User: The target is the nucleoid occlusion factor SlmA from Gammaproteobacteria: MPRPSRKQAILESLAHELAAQSGNRITTASLAASAGVSEAALYRHFASKAKIFEALIEFAEESVFSRINKVLADSQETVARCYGICYLLLAFADRNPGITRLLLGDALTGENERLHKRVEQFFNRLETQLRQVLREAAMRNEREASVDPEVAARFIVDWSEGRLHHYRRSIFTTSPMDGLEQSWALVVKAVF

The starting design is a 64-residue minibinder: MSKEEELRRLEEKLRRLKEEQRRLKEEFKRTPPGSPRGKELKEQIQEVKTDINIVKIKILVAKE

The two are predicted to dock like this:
Amino acid sequence: MPRPSRKQAILESLAHELAAQSGNRITTASLAASAGVSEAALYRHFASKAKIFEALIEFAEESVFSRINKVLADSQETVARCYGICYLLLAFADRNPGITRLLLGDALTGENERLHKRVEQFFNRLETQLRQVLREAAMRNEREASVDPEVAARFIVDWSEGRLHHYRRSIFTTSPMDGLEQSWALVVKAVF
Amino acid sequence: MSKEEELRRLEEKLRRLKEEQRRLKEEFKRTPPGSPRGKELKEQIQEVKTDINIVKIKILVAKE
């Protein structure tokens, strides 16, 4: 892997500070210090703190949804497709505690309203993907949900978010992957 | 567990599942399709298909 750019180093510093959960408000000064750059250099790469947060959310979107697209492009069975969407999200979060905190919104208190809407859109996009997979099952001659696709998609997203909330509440000690297979088996019984 | 250990375990699981799938499909060929055992085998083949796809997803994630 090539040496990280200054932009990447700044983003890694933000993710690190988010994961630390110090309770202190994150400032451009603290991020610059943590990244080993001047505040002026930080501003050359990002016009504002909000832009740094936005770039980190964009990284999460690209990481999760590009992989989801790969899984869905392969010929897959409906249960495995739904599992794959959830697995990719939960595995990403497991490796990225600071970004998980950001996606759950509690680090955005006092931040730009656009950022709150941006993280809401992340989960809305996941729900839309699940709904699409579930609606397509009949046309693809695959296993169908036993309940309305809208209900099933919402249930699965809510279940996934609950695992992320537990991870954050435990100060990142209870992995979202812990007991995943047994928990997923309950989801399958409920939805399929 | 290291990334390499996880990948080894997943790839071994995939190999075992593909062998099980082959075995179930061979038995299905020798079984009347409408019989109780034929119906059971069809369900087992579907379950193994789902498991194979799930393991492939886990391998994809583990390689990153």

What does the site look like?

Model: It is a largely helical surface where the target's V71, V79, A80, Y83, G84, Y87 and L88 are bordered by charged residues such as R67, E77 and E181. The binder engages it with its second helix. Binder T50 hydrogen-bonds to target E77, while N53, I54, I57 and V61 lie along the nonpolar patch. Binder K58 rests on the two tyrosines and forms a salt bridge with E181, and binder E64 pairs with R67.

All the structures and outcomes here are computed predictions, untested by experiment. Each variant is compared with the incumbent, the best design so far.

User: What does I54V/K58R do?

Model: It gives a predicted loss. Valine offers less surface than isoleucine to target A80 and Y83, and arginine keeps the charge at 58 but has a broader tip. Either could spoil the fit, though the variant has no reliable pose to check.

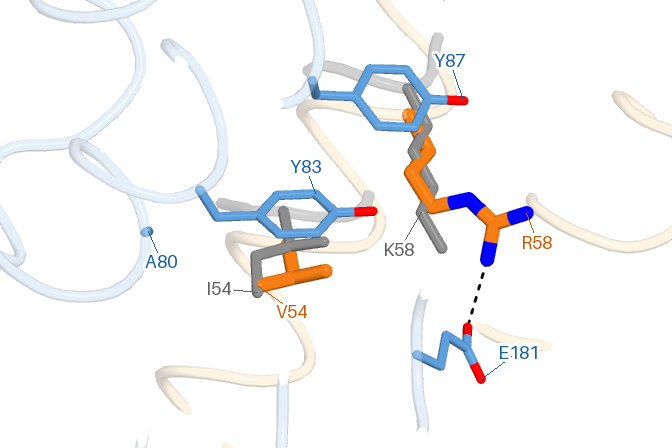
K58R and I54V beside target A80, Y83, Y87 and E181, with old side chains gray, new ones orange and target residues blue. In every panel, a dashed line is a polar contact in that particular model; the text goes by what most predictions agree on, which may be fewer bonds.

User: And I57R/K58Y/E64D?

Model: The calculation strongly disfavors it, and no dependable binding mode emerges. Binder I57 sits against target V71 and G84, probably a poor place for a long, charged arginine. Tyrosine at 58 also cannot form the salt bridge to E181, and aspartate at 64 has less reach toward R67.

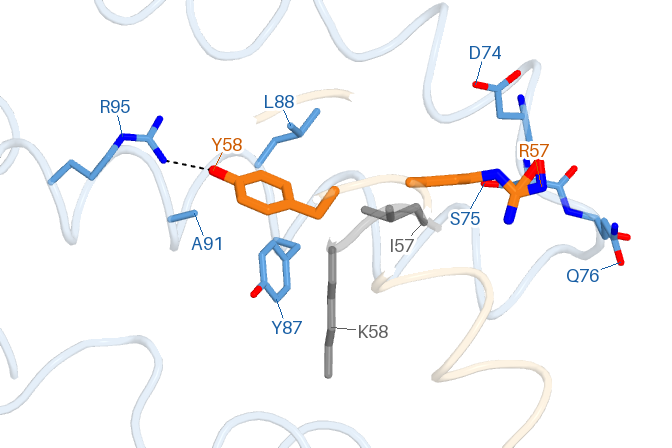
I57R and K58Y with target residues including D74, S75, Y87 and L88.

User: What about K13R/K58L?

Model: Predicted affinity is much higher, and this becomes the incumbent. Leucine at 58 keeps the contact with target Y87, giving up Y83 and E181. Meanwhile position 13 on the binder's first helix, previously without a steady contact, takes over the E181 salt bridge through its arginine.

Elsewhere, binder Q46 meets target R143, K49 pairs with E142 and N53 touches E77, while V61 leaves Y87. Dividing the nonpolar and charged jobs between two residues may be the advantage, but neither replacement can be credited alone.

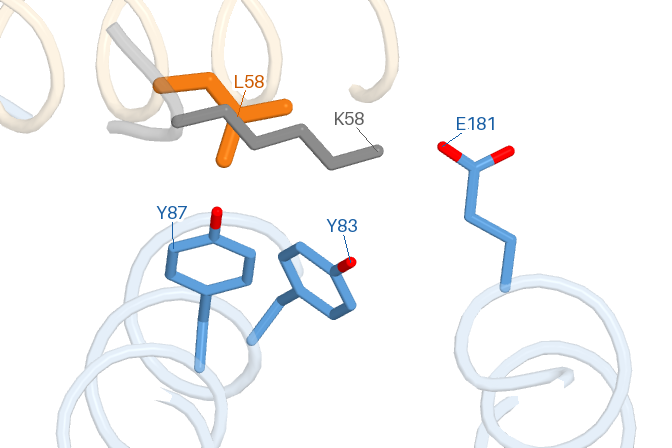
K58L with target Y83, Y87 and E181.

User: How does Q46R/V55T fare?

Model: It is disfavored by the calculation. Binder residue 46 still lies against target R143, but now puts a positive charge beside another, so repulsion is a plausible cause. Position 55 has no steady target contact in either form. Further along, binder N53 gains a hydrogen bond to S75, and L60 trades V71 for K70.

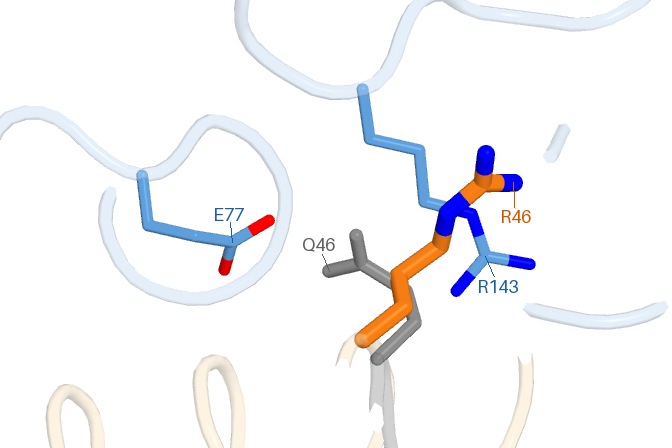
Q46R with target E77 and R143.

User: What happens with T50I/I57K/L58F?

Model: There is a large predicted loss, and the binder adopts a different pose. Residue 50 leaves target E77 and V79 for R67, Y87 and A91. Lysine at 57 leaves the V71 region to pair with E181, and phenylalanine at 58 moves from Y87 to D74, S75 and A80. Removing a hydrogen-bonding hydroxyl and putting a charge into the nonpolar face probably undermine the original arrangement.

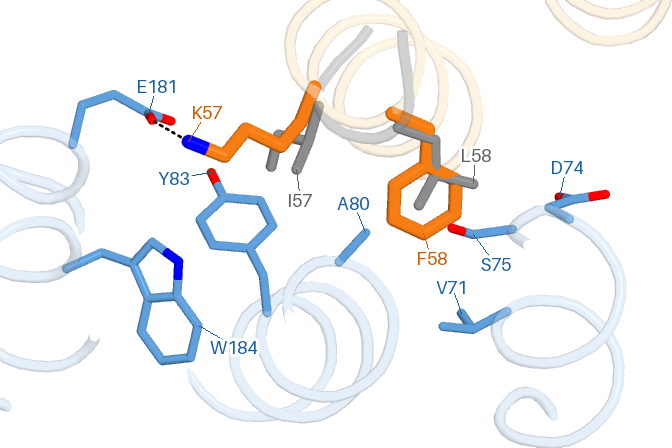
I57K and L58F with target V71, D74, A80, Y83 and E181, the old binder laid onto the new pose.

User: And R13K/Q46E/L58I?

Model: Predicted affinity is far lower, with no trustworthy pose. The replacements look mild, but lysine may not reach target E181 as arginine does, and isoleucine branches closer to the backbone than leucine, which could alter the fit against Y87. Glutamate at 46 might be expected to suit R143, but its own effect is hidden.

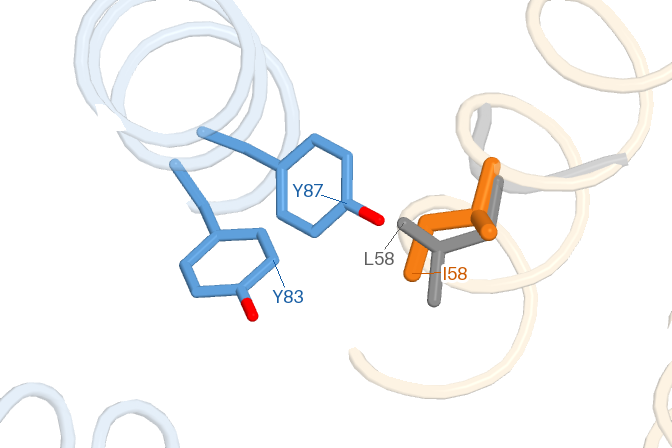
L58I with target Y83 and Y87, the variant laid onto the earlier design's pose.

User: What does I57Y/L60E/E64D give?

Model: A large predicted loss, in a different pose. Tyrosine at 57 keeps target A80 but abandons V71, S75 and G84, instead touching Y83 and hydrogen-bonding to W184. Position 60 loses V71 and D74, and position 64 loses its salt bridges to R67 and K70. The ring may be too big for the isoleucine's place, and glutamate at 60 could be repelled by D74.

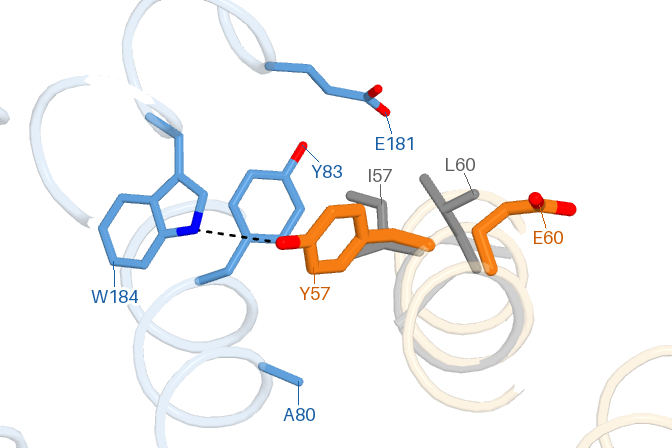
I57Y and L60E with target A80, Y83, E181 and W184, the old binder laid onto the new pose.

User: What about T50S?

Model: This is a predicted gain, and it is carried forward. Serine keeps the hydrogen bond to target E77 and the contact with V79, and adds a hydrogen bond to R143, although it no longer nestles against E77. Dropping threonine's methyl group probably lets the hydroxyl settle between these polar partners.

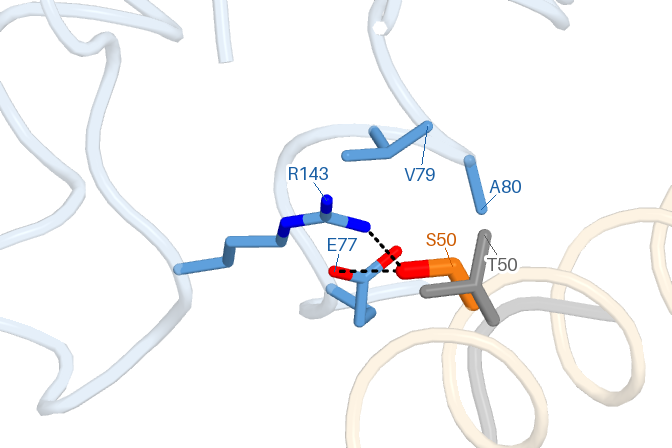
T50S with target E77, V79, A80 and R143.

User: How does N53D/L58I/V61I compare?

Model: It is strongly disfavored by the calculation. Aspartate at 53 moves from target E77 to a hydrogen bond with S75, perhaps avoiding the like charge. Isoleucine at 58 adds Y83, and isoleucine at 61 adds Y87. Yet binder S50 loses V79 and its bond to R143, and I57 loses S75. The extra contact with the tyrosines seems to come at the cost of seating elsewhere.

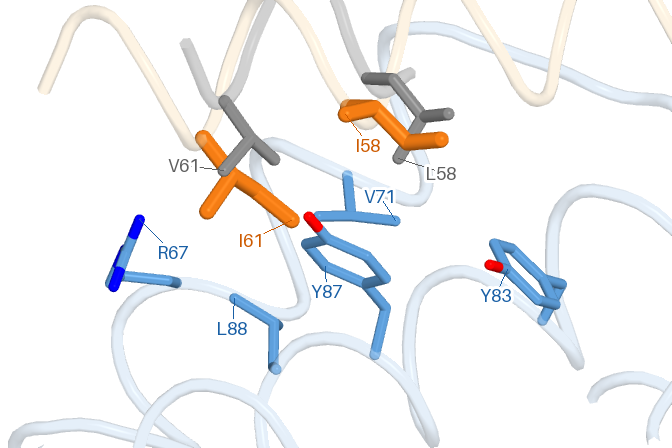
V61I and L58I with target R67, V71, Y83, Y87 and L88.

User: And R13P/K49F/V61S?

Model: Predicted affinity falls sharply, and the binder has no well-defined placement. Proline cannot pair with target E181 and tends to break helices. Phenylalanine at 49 cannot keep the salt bridge to E142, and serine at 61 is a small, polar partner for L88. Any of these could contribute.

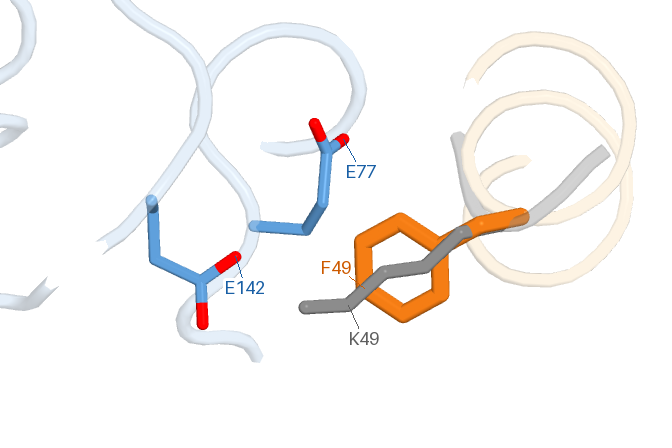
K49F with target E77 and E142, the variant laid onto the earlier design's pose.

User: What does E47M/S50M do?

Model: It brings a large predicted loss, without a reliable pose. Binder E47 only grazes target R143, whereas S50 hydrogen-bonds to both E77 and R143. Methionine lacks that hydroxyl and needs more room, making position 50 the likelier cause, though the lost negative charge at 47 may matter too.

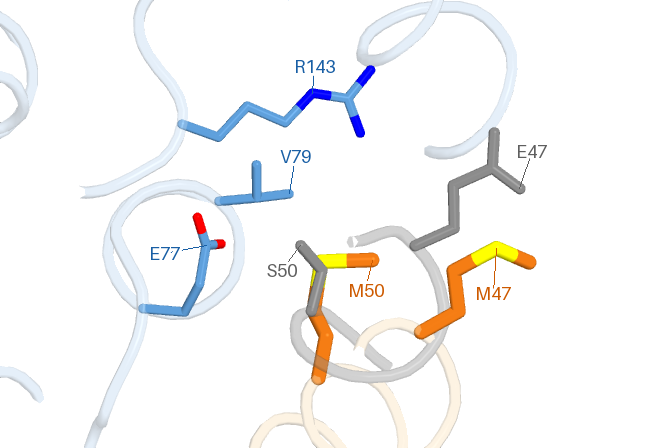
S50M and E47M with target E77, V79 and R143.

User: What about S50W/I54E/L58Y?

Model: The calculation disfavors it heavily and settles on no convincing complex. Tryptophan probably crowds the serine's niche by target E77, V79 and R143. Glutamate at 54 would put a charge against A80 and Y83, and tyrosine at 58 needs more space beside Y87.

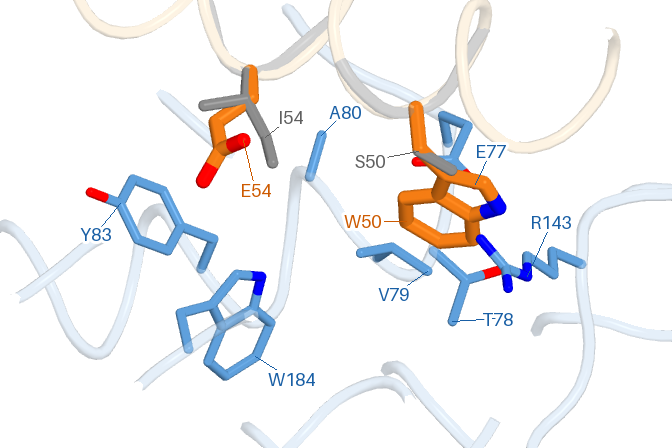
S50W and I54E with target E77, V79, A80, Y83 and R143, the variant laid onto the earlier design's pose.

User: And L58A?

Model: Predicted affinity is much lower. Alanine still touches target Y87, but the binder shifts. Its Q46 loses R143, K49 loses E142 and S50 loses the hydrogen bond to E77, while binder D51 comes close to the like-charged E181. This suggests that leucine's bulk holds the helix in position for contacts several turns away.

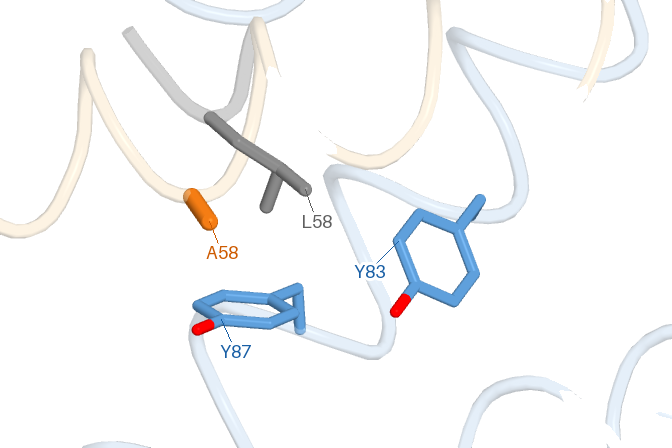
L58A with target Y83 and Y87.

User: How does R13Y/I57R/V61Q fare?

Model: It shows a large predicted loss, and its placement is uncertain. Tyrosine at 13 gives up the charge that pairs with target E181. Arginine at 57 and glutamine at 61 bring polar groups to the surface around V71, A80 and L88, where shedding their water is probably costly.

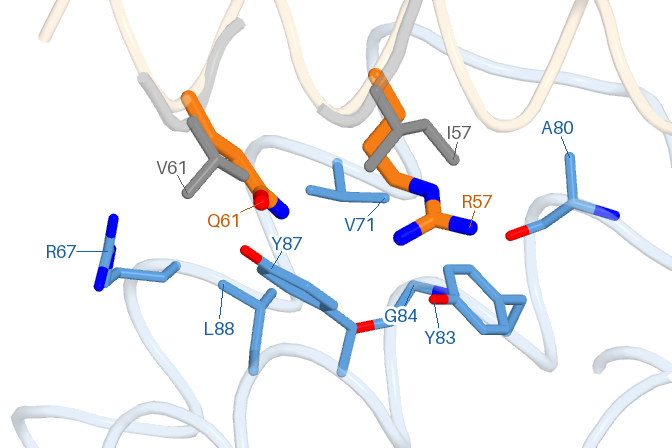
I57R and V61Q with target V71, A80, G84, Y87 and L88, the variant laid onto the earlier design's pose.

User: What does N53E/V61I give?

Model: Predicted affinity is essentially unchanged, so the incumbent stays. Isoleucine at 61 extends from target L88 to V71 and Y87, while binder I57 loses G84. Residue 53 remains against E77, now with a like charge. The effects might cancel, or each might be small.

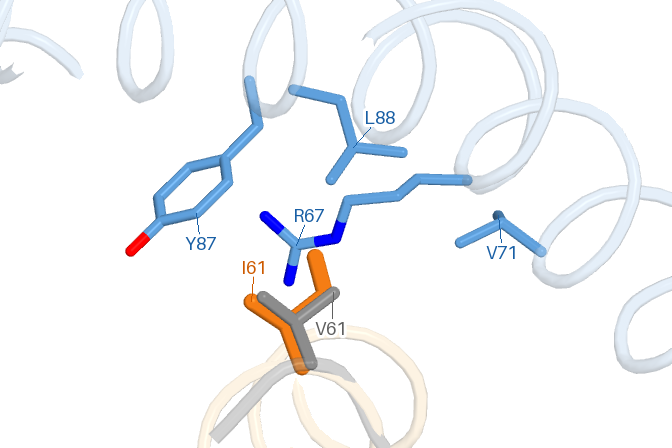
V61I with target R67, V71, Y87 and L88.

User: And L58S?

Model: The calculation strongly disfavors it, and no credible pose remains. Serine is small and polar, so it probably cannot supply the surface that leucine lays against target Y87. Together with L58A, this points to a need for nonpolar bulk here.

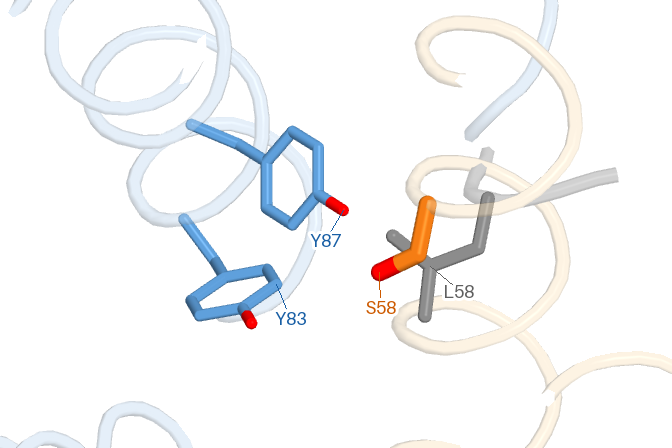
L58S with target Y83 and Y87.

User: What about Q44M/E64D?

Model: The calculation finds little difference, and neither replacement is kept. Binder position 44 has no steady target contact before or after, and aspartate at 64 preserves the salt bridge to target R67. The shorter acid appears adequate, suggesting that the earlier losses involving E64D owe more to the accompanying replacements.

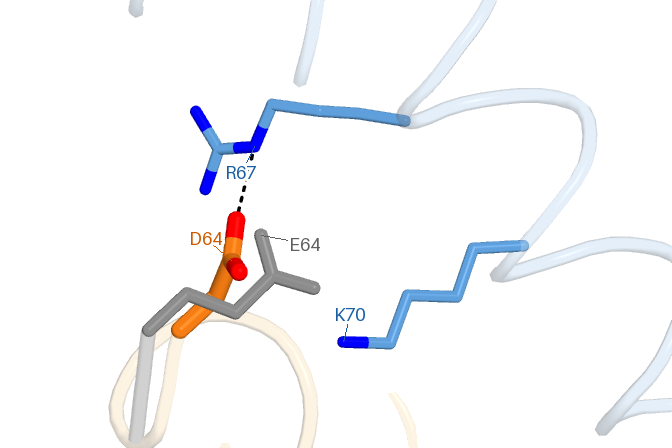
E64D with target R67 and K70.

User: What happens with E47D/N53A/V61I?

Model: It yields a predicted gain and becomes the incumbent. Aspartate at 47 forms a salt bridge with target R143, which glutamate only brushed. Alanine at 53 stays against E77, and isoleucine at 61 spans V71, Y87 and L88. Binder K49 loses contact with E77, and I57 with G84.

V61I makes the same contacts in the neutral N53E/V61I variant, so the difference probably lies in the new salt bridge, the small uncharged residue at 53, or both.

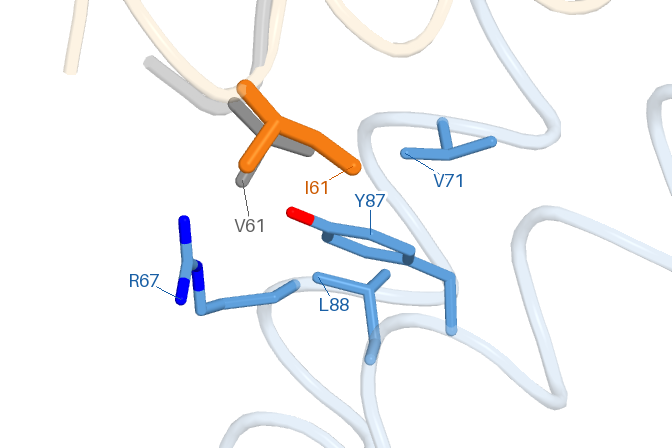
V61I with target R67, V71, Y87 and L88.

User: Which design is best overall?

Model: That last variant, carrying K13R/E47D/T50S/N53A/K58L/V61I: MSKEEELRRLEERLRRLKEEQRRLKEEFKRTPPGSPRGKELKEQIQDVKSDIAIVKILILIAKE

Its predicted affinity is far higher than that of the starting design, and its interface is modelled with confidence.

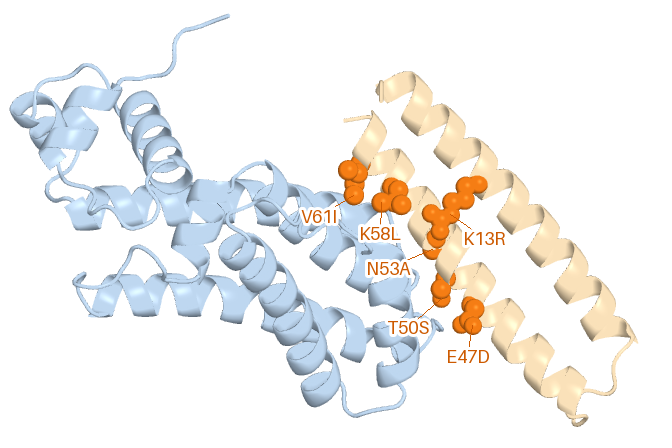
The final complex, with the target pale blue, the binder pale orange and side chains that differ from the start as orange spheres.

User: What does this target want from a binder?

Model: The predictions favor a helix with medium-sized aliphatic side chains along the nonpolar patch. Binder I54 covers target A80 and Y83, I57 covers V71, S75 and A80, L58 meets Y87, L60 meets V71 and D74, and I61 spans V71, Y87 and L88. The evidence is clearest at 58, where either alanine or serine alone causes a large predicted loss.

Around that core, they favor a small hydroxyl at binder position 50, with serine bonding to target E77 and R143, and they accommodate alanine at 53. The best design also matches the rim's charges, with binder R13 against E181, K49 against E142, D47 against R143 and an acid at 64 against R67.

The calculations argue against shrinking L58, adding bulk at 50, putting charges or large rings into the aliphatic face, and placing a positive charge next to target R143. Apart from the first, those cautions are inferred from variants with several replacements.